The target is a lipocalin-like domain-containing protein from Bacteroidota.

Target sequence: MTKNRIISFVILITGLFSCANNQAPKKQLIGKWTMTKVYDGEKDITNKMNPKNNRWIKFNRNGSFESDGDPHGYNDGNWELDPEKLILFLDSKLEGDDSEWKIAFDGNTTIWTGIGTPRQERFKLIHKKIE

Starting binder: LSPEAIEELADYIYGLFPLSEEEYLRALAIILADAGDAEEAFRRVARFLRALLRRRRRERGEEVSEEEERREDERFERRLRAVRQWFREAEEEQ

Predicted structure:
């Protein structure tokens, strides 16, 4: 009976490990992302908010981020992701540039929805992973 | 400038600068007050945004390196140039 319990226990542990992957969203976000689209509600405003197609953001394993591109310019600071709610917090070194985003993953694409006022919640960003 | 164009300009500013809801509404009101003169509307909203930056620096305290402040200024002026260009384009569409 002891060997049968060990075998069943191993099977259950394997199943539990497969189901309990709370670190996957943070790990998936680590890397470099290019901004491909910007929306205000249904309106595509990418030509205004990323006119040179050169906006990017990088998330480092140590909890730091950096970003650059026109017209917003260089930014850096610290990031956190709530793995259950999928809320990304960007804590910029520049005062007043902090932001919060609801993140949805779709393969190597992320959809970022603004959090806060109704106006902020209209903003949607599309990023694609390049590293 | 049409009311739609004015709202679009204010929304563009909101996307580039960290504004409270009150500060956004103030920017909108400034643009609306000068709807007939896009260049003046830009100059006045730019003055407002510069005043906000100076106020936030005072409230932040005195420990700001010259390099960090220079980078902040460069970023701020780059964003203002983008805003000015959009004011010109909106006026041309009228």
């Amino acid at each position: 009976m002891t060997k049968n319990r060990i075998i069943s226990f191993v099977i259950l542990i394997t199943g539990l490990f497969s189901c309990a992957n709370n670190q996957a969203p943070k790990k998936q976000l680590i890397g470099k992302w290019t901004m491909t689209k910007v929306y205000d509600g249904e309106k595509d405003i990418t030509n205004k908010m990323n006119p040179k197609n050169n906006r990017w953001i990088k998330f480092n394993r140590n909890g730091s981020f950096e970003s650059d591109g026109d017209p917003h310019g260089y930014n850096d600071g610290n990031w956190e992701l709530d793995p259950e709610k999928l809320i990304l917090f960007l804590d910029s070194k520049l005062e007043g540039d902090d932001s919060e985003w609801k993140i949805a993953f779709d393969g190597n694409t992320t959809i970022w929805t603004g959090i806060g006022t109704p106006r902020q919640e209209r903003f949607k960003l599309i990023h694609k992973k390049i590293e | 400038l049409s009311p739609e164009a004015i709202e679009e300009l204010a929304d563009y500013i909101y996307g580039l600068f960290p504004l409270s809801e009150e500060e956004y509404l103030r920017a909108l009101a400034i643009i609306l007050a000068d709807a007939g003169d896009a260049e003046e509307a830009f100059r006045r909203v730019a003055r407002f945004l510069r005043a906000l930056l100076r106020r936030r620096r005072r409230e932040r305290g005195e420990e700001v390196s010259e390099e960090e402040e220079r980078r902040e200024d460069e970023r701020f002026e780059r964003r203002l140039r983008a805003v000015r260009q959009w004011f010109r384009e909106a006026e041309e569409e009228q």

Every structure and every effect on binding described here is computed by a predictive model, and none is measured.

## Design 1

Binder Y24 hydrogen-bonds to target R119, while R75 lies against target G73 and L94 and pairs with D97. What follows from Y24->A and R75->V?

Result: The prediction is about level, and the starting design stays. A24 has no steady contact and V75 keeps only target L94. A new salt bridge from binder R71 to target D76 may offset the losses.

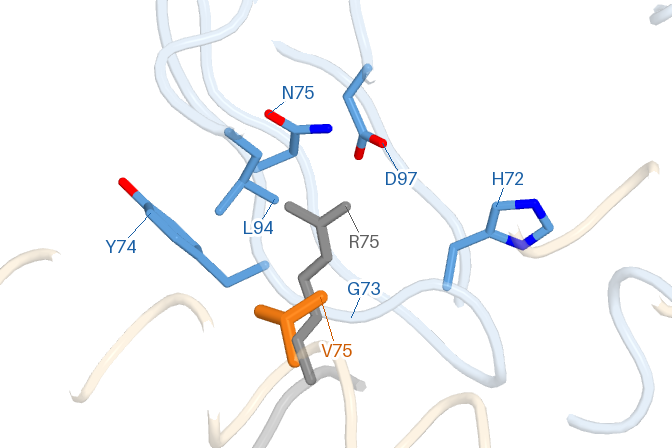
R75->V near target G73, L94 and D97, with the old side chain gray, the new one orange and target residues blue. In every panel, a dashed line is a polar contact in that particular model; only those that persist from model to model count as bonds in the text.

## Design 2

In the first helix, binder D11 pairs with target R119 and R122 but sits near the like-charged D40, and L16 rests on target P71 and H72. How do D11->N and L16->M fare?

Result: Predicted affinity is higher, and both substitutions are carried forward. N11 only grazes its neighbors, while M16 keeps the leucine's partners. Relief of repulsion from target D40 may outweigh the lost salt bridges, though methionine could also contribute.

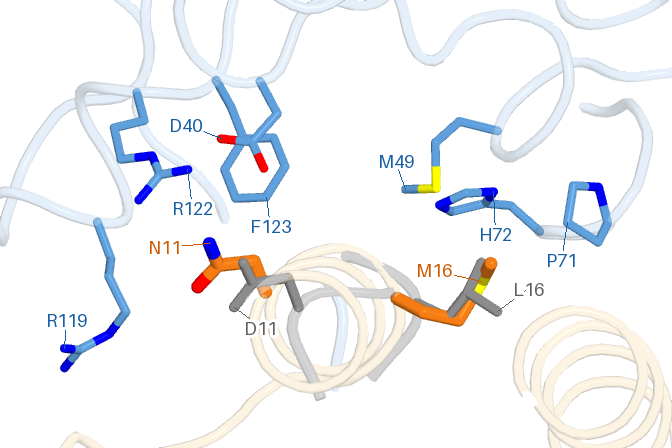
D11->N and L16->M among target D40, P71, H72, R119 and R122.

## Design 3

Binder R79, in the fourth helix, hydrogen-bonds to the backbone of target H72 and pairs with D97. Binder E93 brushes target K48. What do R79->E and E93->S do?

Result: The design comes out far behind in the prediction, and the model cannot place it reliably. An acid facing target D97 is the likelier cause, although neither substitution is isolated.

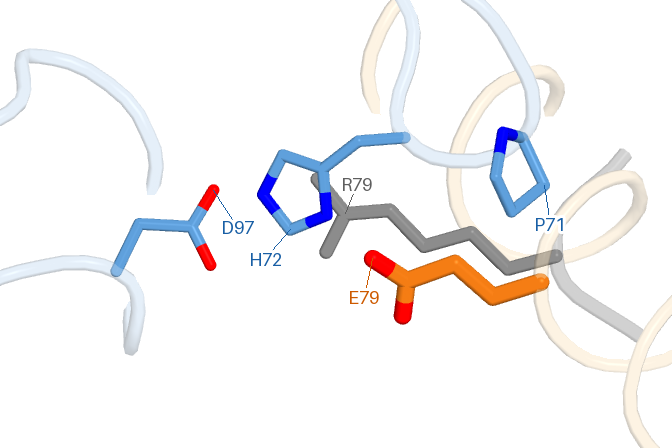
R79->E beside target P71, H72 and D97.

## Design 4

Binder P18, in a loop, touches target G96. Binder R75 now hydrogen-bonds to the backbone of target Y74 and contacts L94. What happens with P18->L and R75->L?

Result: The pair is predicted to diminish binding. L18 meets target D97, and L75 lies against G73 and L94. Losing the hydrogen bond or the proline's rigidity might explain the decline.

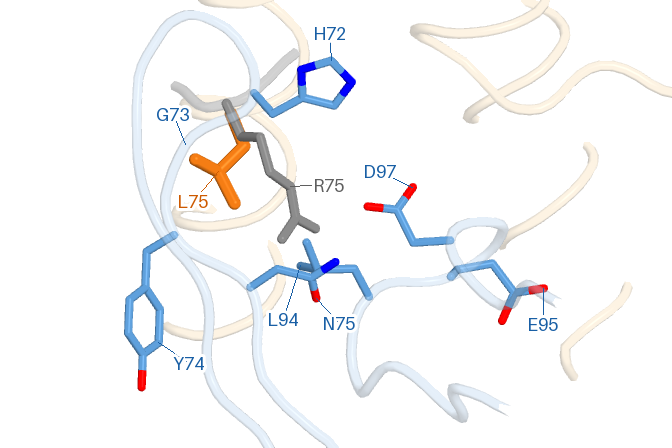
R75->L near target G73, Y74 and L94.

## Design 5

Binder E21, in the second helix, pairs with target R119, and R79 holds target H72 and D97. Where do E21->Q and R79->W lead?

Result: The design is far inferior by the score, with no dependable binding position. Each substitution removes a charge that complements the target, so either could be responsible.

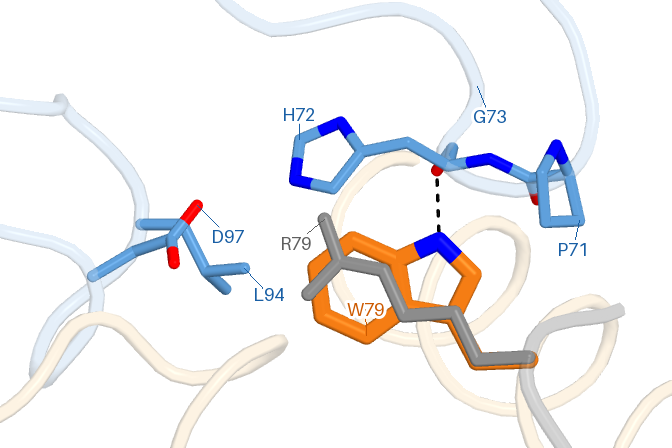
R79->W near target H72, G73 and D97.

## Design 6

Consider binder P18, against target G96, and E21, paired with target R119. What comes of P18->A and E21->K?

Result: Predicted affinity is much lower, and the binder's placement is uncertain. Lysine would bring a positive charge toward target R119, and alanine may loosen the loop.

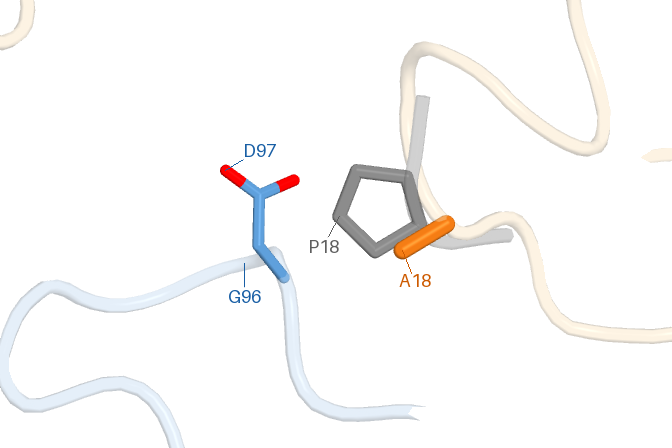
P18->A near target G96 and D97, with the variant superposed on the earlier design's pose.

## Design 7

Binder Y14 lies against target Q120 and hydrogen-bonds to it, while E72 skims target E95. How does the model respond to Y14->K and E72->M?

Result: This design falls far behind in the prediction, without a trustworthy arrangement of the complex. Y14 has the firmer contact, so losing its ring is the more plausible cause.

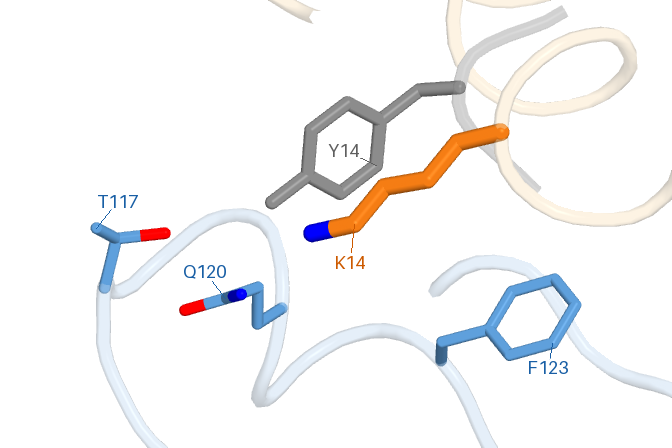
Y14->K beside target T117, Q120 and F123.

## Design 8

Binder N11 lightly contacts target D40, R119, R122 and F123, and L80 has no steady target contact. What is the effect of N11->D and L80->I?

Result: They are predicted to diminish binding sharply, and no reliable complex emerges. Repulsion from target D40 may return, but the starting design tolerates D11, so isoleucine might also disturb the binder's own packing.

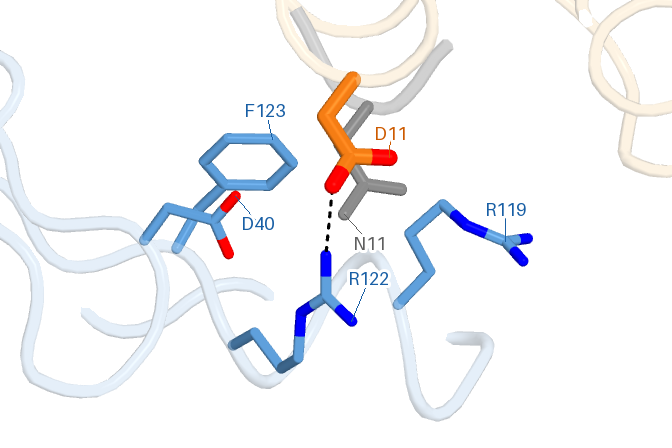
N11->D among target D40, R119, R122 and F123.

## Design 9

The ring of binder Y24 rests against target R119. What does Y24->L do alone?

Result: Predicted affinity drops steeply, and the model is unsure where the binder sits. A flat ring may suit arginine better than a branched chain does. Yet alanine is tolerated in design 1, in a different background, so the lost contact is an incomplete explanation.

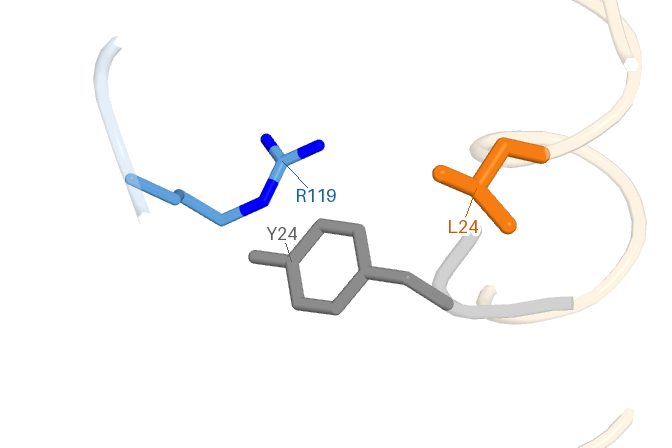
Y24->L near target R119, with the variant superposed on the earlier design's pose.

## Design 10

Binder Y12 lies against target I45 and K48. How does Y12->F, which removes only the hydroxyl, compare?

Result: It is inferior by the score. F12 keeps target K48 but trades I45 for M49, which binder W86 stops touching. This spot beside a lysine may prefer a side chain with a polar tip.

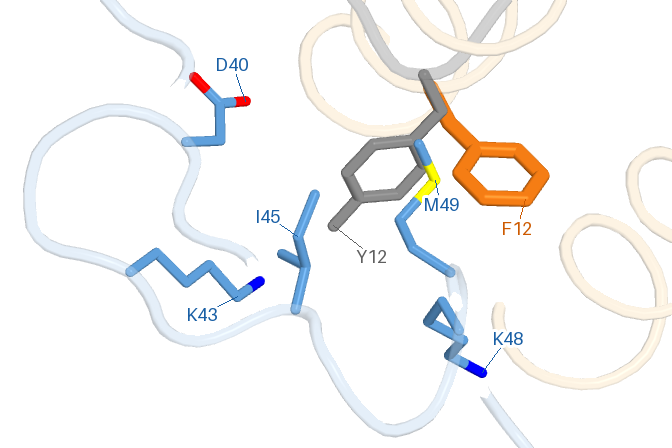
Y12->F beside target I45, K48 and M49.

## Design 11

Binder G15, in the first helix, makes only faint contact with target M49, H72 and F123. What does G15->M bring?

Result: It comes out far ahead in the prediction and joins the best design so far. M15 settles against target F123, and binder P18 gains contact with target D97. Methionine probably fills a hydrophobic gap that glycine leaves empty, and it may also steady the helix.

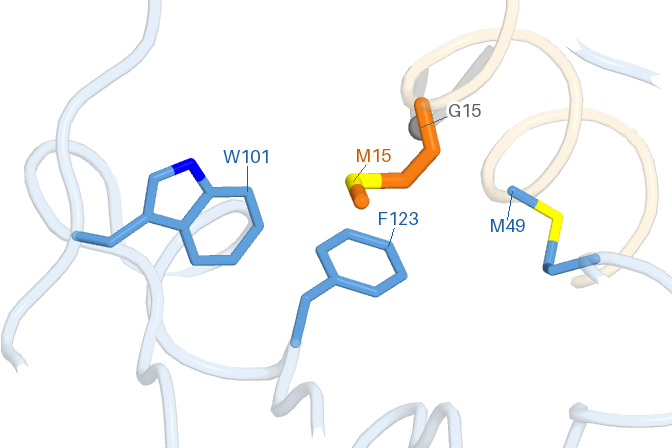
G15->M near target M49, W101 and F123.

## Design 12

Binder P18 now touches target G96 and D97, while E21 hydrogen-bonds to target T117 and pairs with R119. What about P18->L with E21->D?

Result: The design is much inferior by the score and cannot be positioned with confidence. Aspartate keeps the charge but may be too short to reach its partners. Leucine at 18 also appears in design 4 and could share the blame.

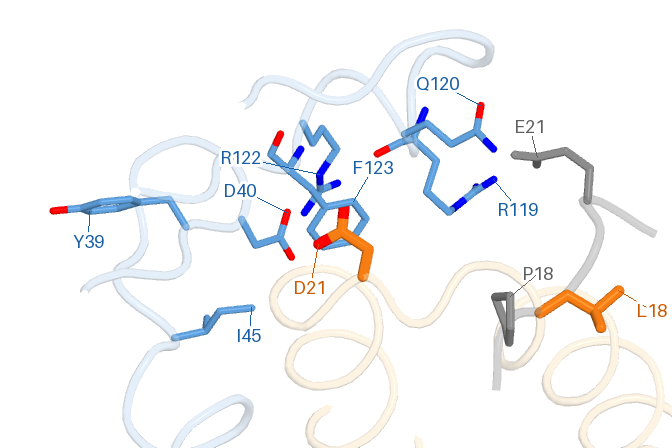
E21->D and P18->L with target D40, R119, Q120 and F123, the variant superposed on the earlier design's pose.

## Design 13

Binder Y24 both contacts and hydrogen-bonds to target R119, and R56, in the third helix, grazes target E95. How do Y24->S and R56->M turn out?

Result: Predicted affinity is far lower, with no convincing placement. Serine probably cannot reach target R119, but neither does the tolerated alanine of design 1, so the contacts leave this result partly unexplained.

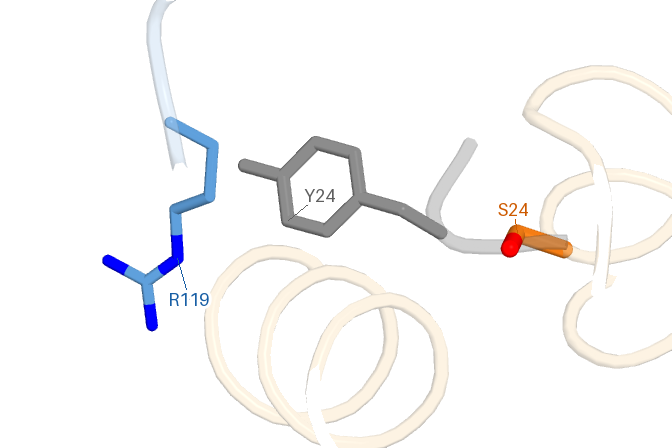
Y24->S near target R119.

## Design 14

Binder E8 pairs with target K43, while R78 pairs with target D70 and touches P71. What follows from E8->W and R78->V?

Result: The design trails far behind in the prediction and binds the modelled target in a different pose. W8 lands on target M49, P71 and H72, and V78 has no steady partner. The lost salt bridges may have helped orient the binder.

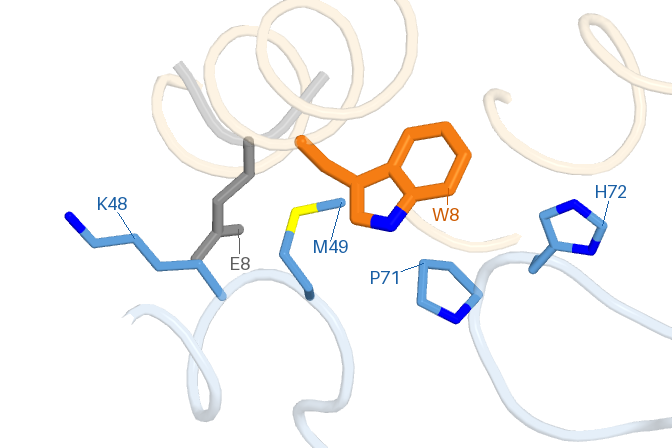
E8->W near target M49, P71 and H72, with the earlier binder superposed on the variant's pose.

## Design 15

Binder N11 now hydrogen-bonds to target D40, and Y12 rests on target I45 and K48. What do N11->W and Y12->V do together?

Result: They are predicted to diminish binding greatly. W11 keeps a hydrogen bond to target D40 and spreads over R119, R122 and F123, while V12 touches K48 and M49. Binder E89 loses its salt bridge to target K48. Tryptophan may crowd a charged patch, and valine lacks a polar tip.

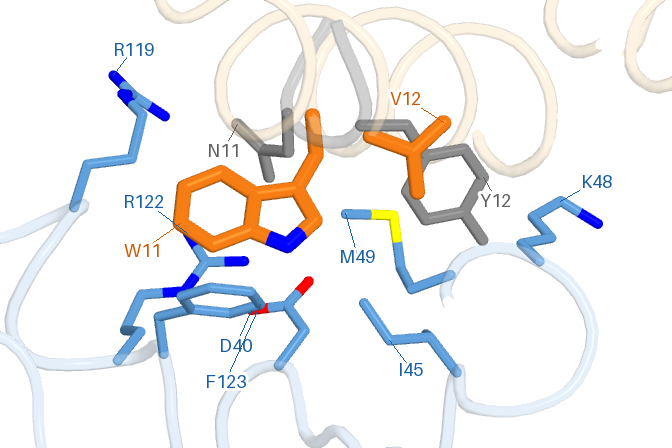
N11->W and Y12->V among target D40, K48, M49, R119 and F123.

## Design 16

Binder R75 contacts target G73, Y74 and L94. Binder W86 covers target K48 and M49 and hydrogen-bonds to the K48 backbone. How do R75->Q and W86->Q compare?

Result: Predicted affinity is much lower. Q75 retains only target G73, and Q86 only K48. Both give up hydrophobic contact, and since position 75 accepts valine in design 1, the tryptophan may be the greater loss.

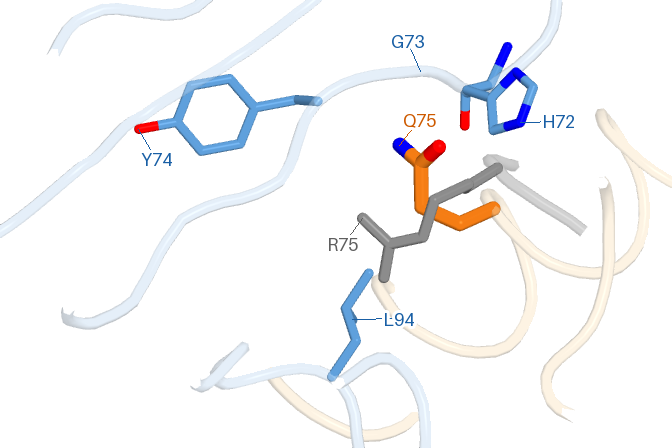
R75->Q near target G73, Y74 and L94.

## Design 17

Binder R75 lies along target G73, Y74 and L94, while R78 pairs with target D70 and touches P71. What comes of R75->V and R78->K?

Result: The design is superior by the score, and both substitutions are kept. V75 only brushes the target, while K78 preserves the salt bridge to target D70 and contacts G73. Binder R71 pairs with target D76, as in design 1. A shorter side chain at 75 may make room for this, but the credit cannot be divided.

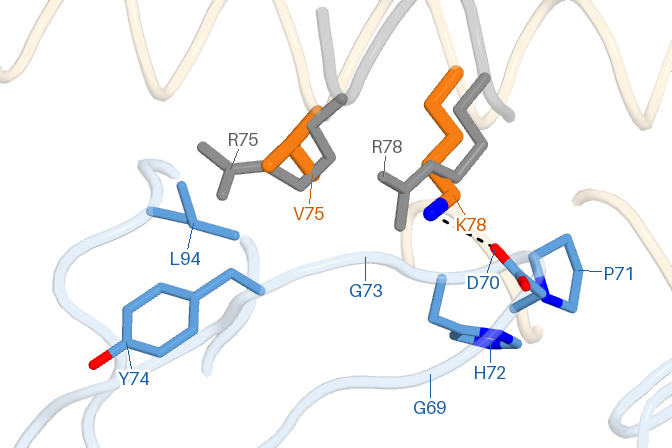
R78->K and R75->V near target D70, G73, Y74 and L94.

## Design 18

Binder Y12 touches target I45 and K48, and P18 touches target D97. Where do Y12->E and P18->H leave the design?

Result: Predicted affinity is about unchanged, so the best design so far stands. H18 keeps the contact with target D97. E12 forms a salt bridge with target K48 as binder E89 loses its own, which may amount to an even exchange.

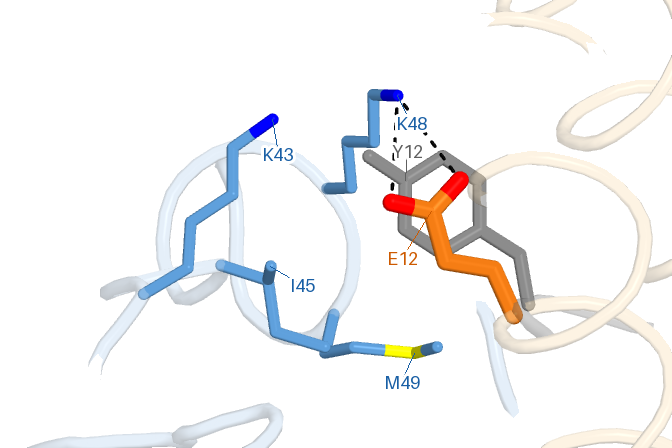
Y12->E beside target I45, K48 and M49.

## Design 19

Binder E8 pairs with target K43, and V75 skims target H72, Y74 and L94. What is the effect of E8->L and V75->T?

Result: The design comes out behind in the prediction. L8 touches target K43 without a charge to match it, and T75 hydrogen-bonds to the backbone of target Y74. That bond may not repay the lost salt bridge.

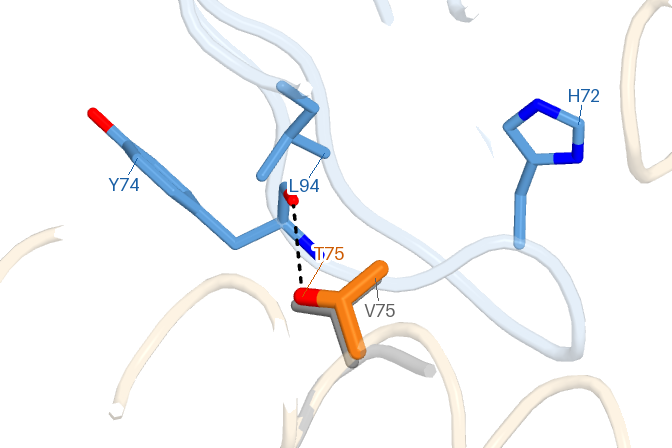
V75->T near target H72, Y74 and L94.

## What the target wants

The overall best is design 17, far ahead of the start in the prediction. It carries D11->N, G15->M, L16->M, R75->V and R78->K.

Final binder: LSPEAIEELANYIYMMFPLSEEEYLRALAIILADAGDAEEAFRRVARFLRALLRRRRRERGEEVSEEEERREDEVFEKRLRAVRQWFREAEEEQ

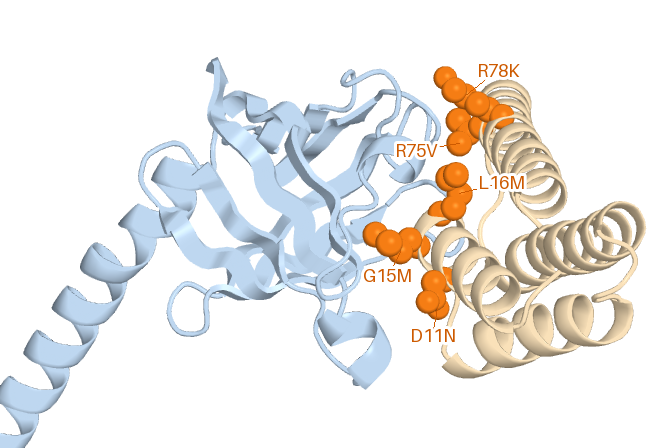
The whole final complex, with the target pale blue, the binder pale orange and the side chains that differ from the start as orange spheres.

The predictions favor a hydrophobic center. The clearest gain is methionine at binder position 15, which in the final complex meets target V38, M49 and F123. Around it, binder M16 rests on target P71 and H72, Y14 on Q120 and F123, and W86 on K48 and M49.

At the edges, the predictions favor matched charges: binder E8 with target K43, E21 with R119, K78 with D70, and R79 with D97. They also favor neutral asparagine at binder position 11 beside target D40, tyrosine or possibly glutamate at 12, and tyrosine at 24, while 75 can be a small valine.

The changes to avoid are removing or reversing those charges, shortening binder E21, adding bulk at 11, putting a purely nonpolar side chain at 12, and giving up the rings at 14, 24 or 86. Most of these warnings rest on paired substitutions, so they are less certain than the single changes at 12, 15 and 24.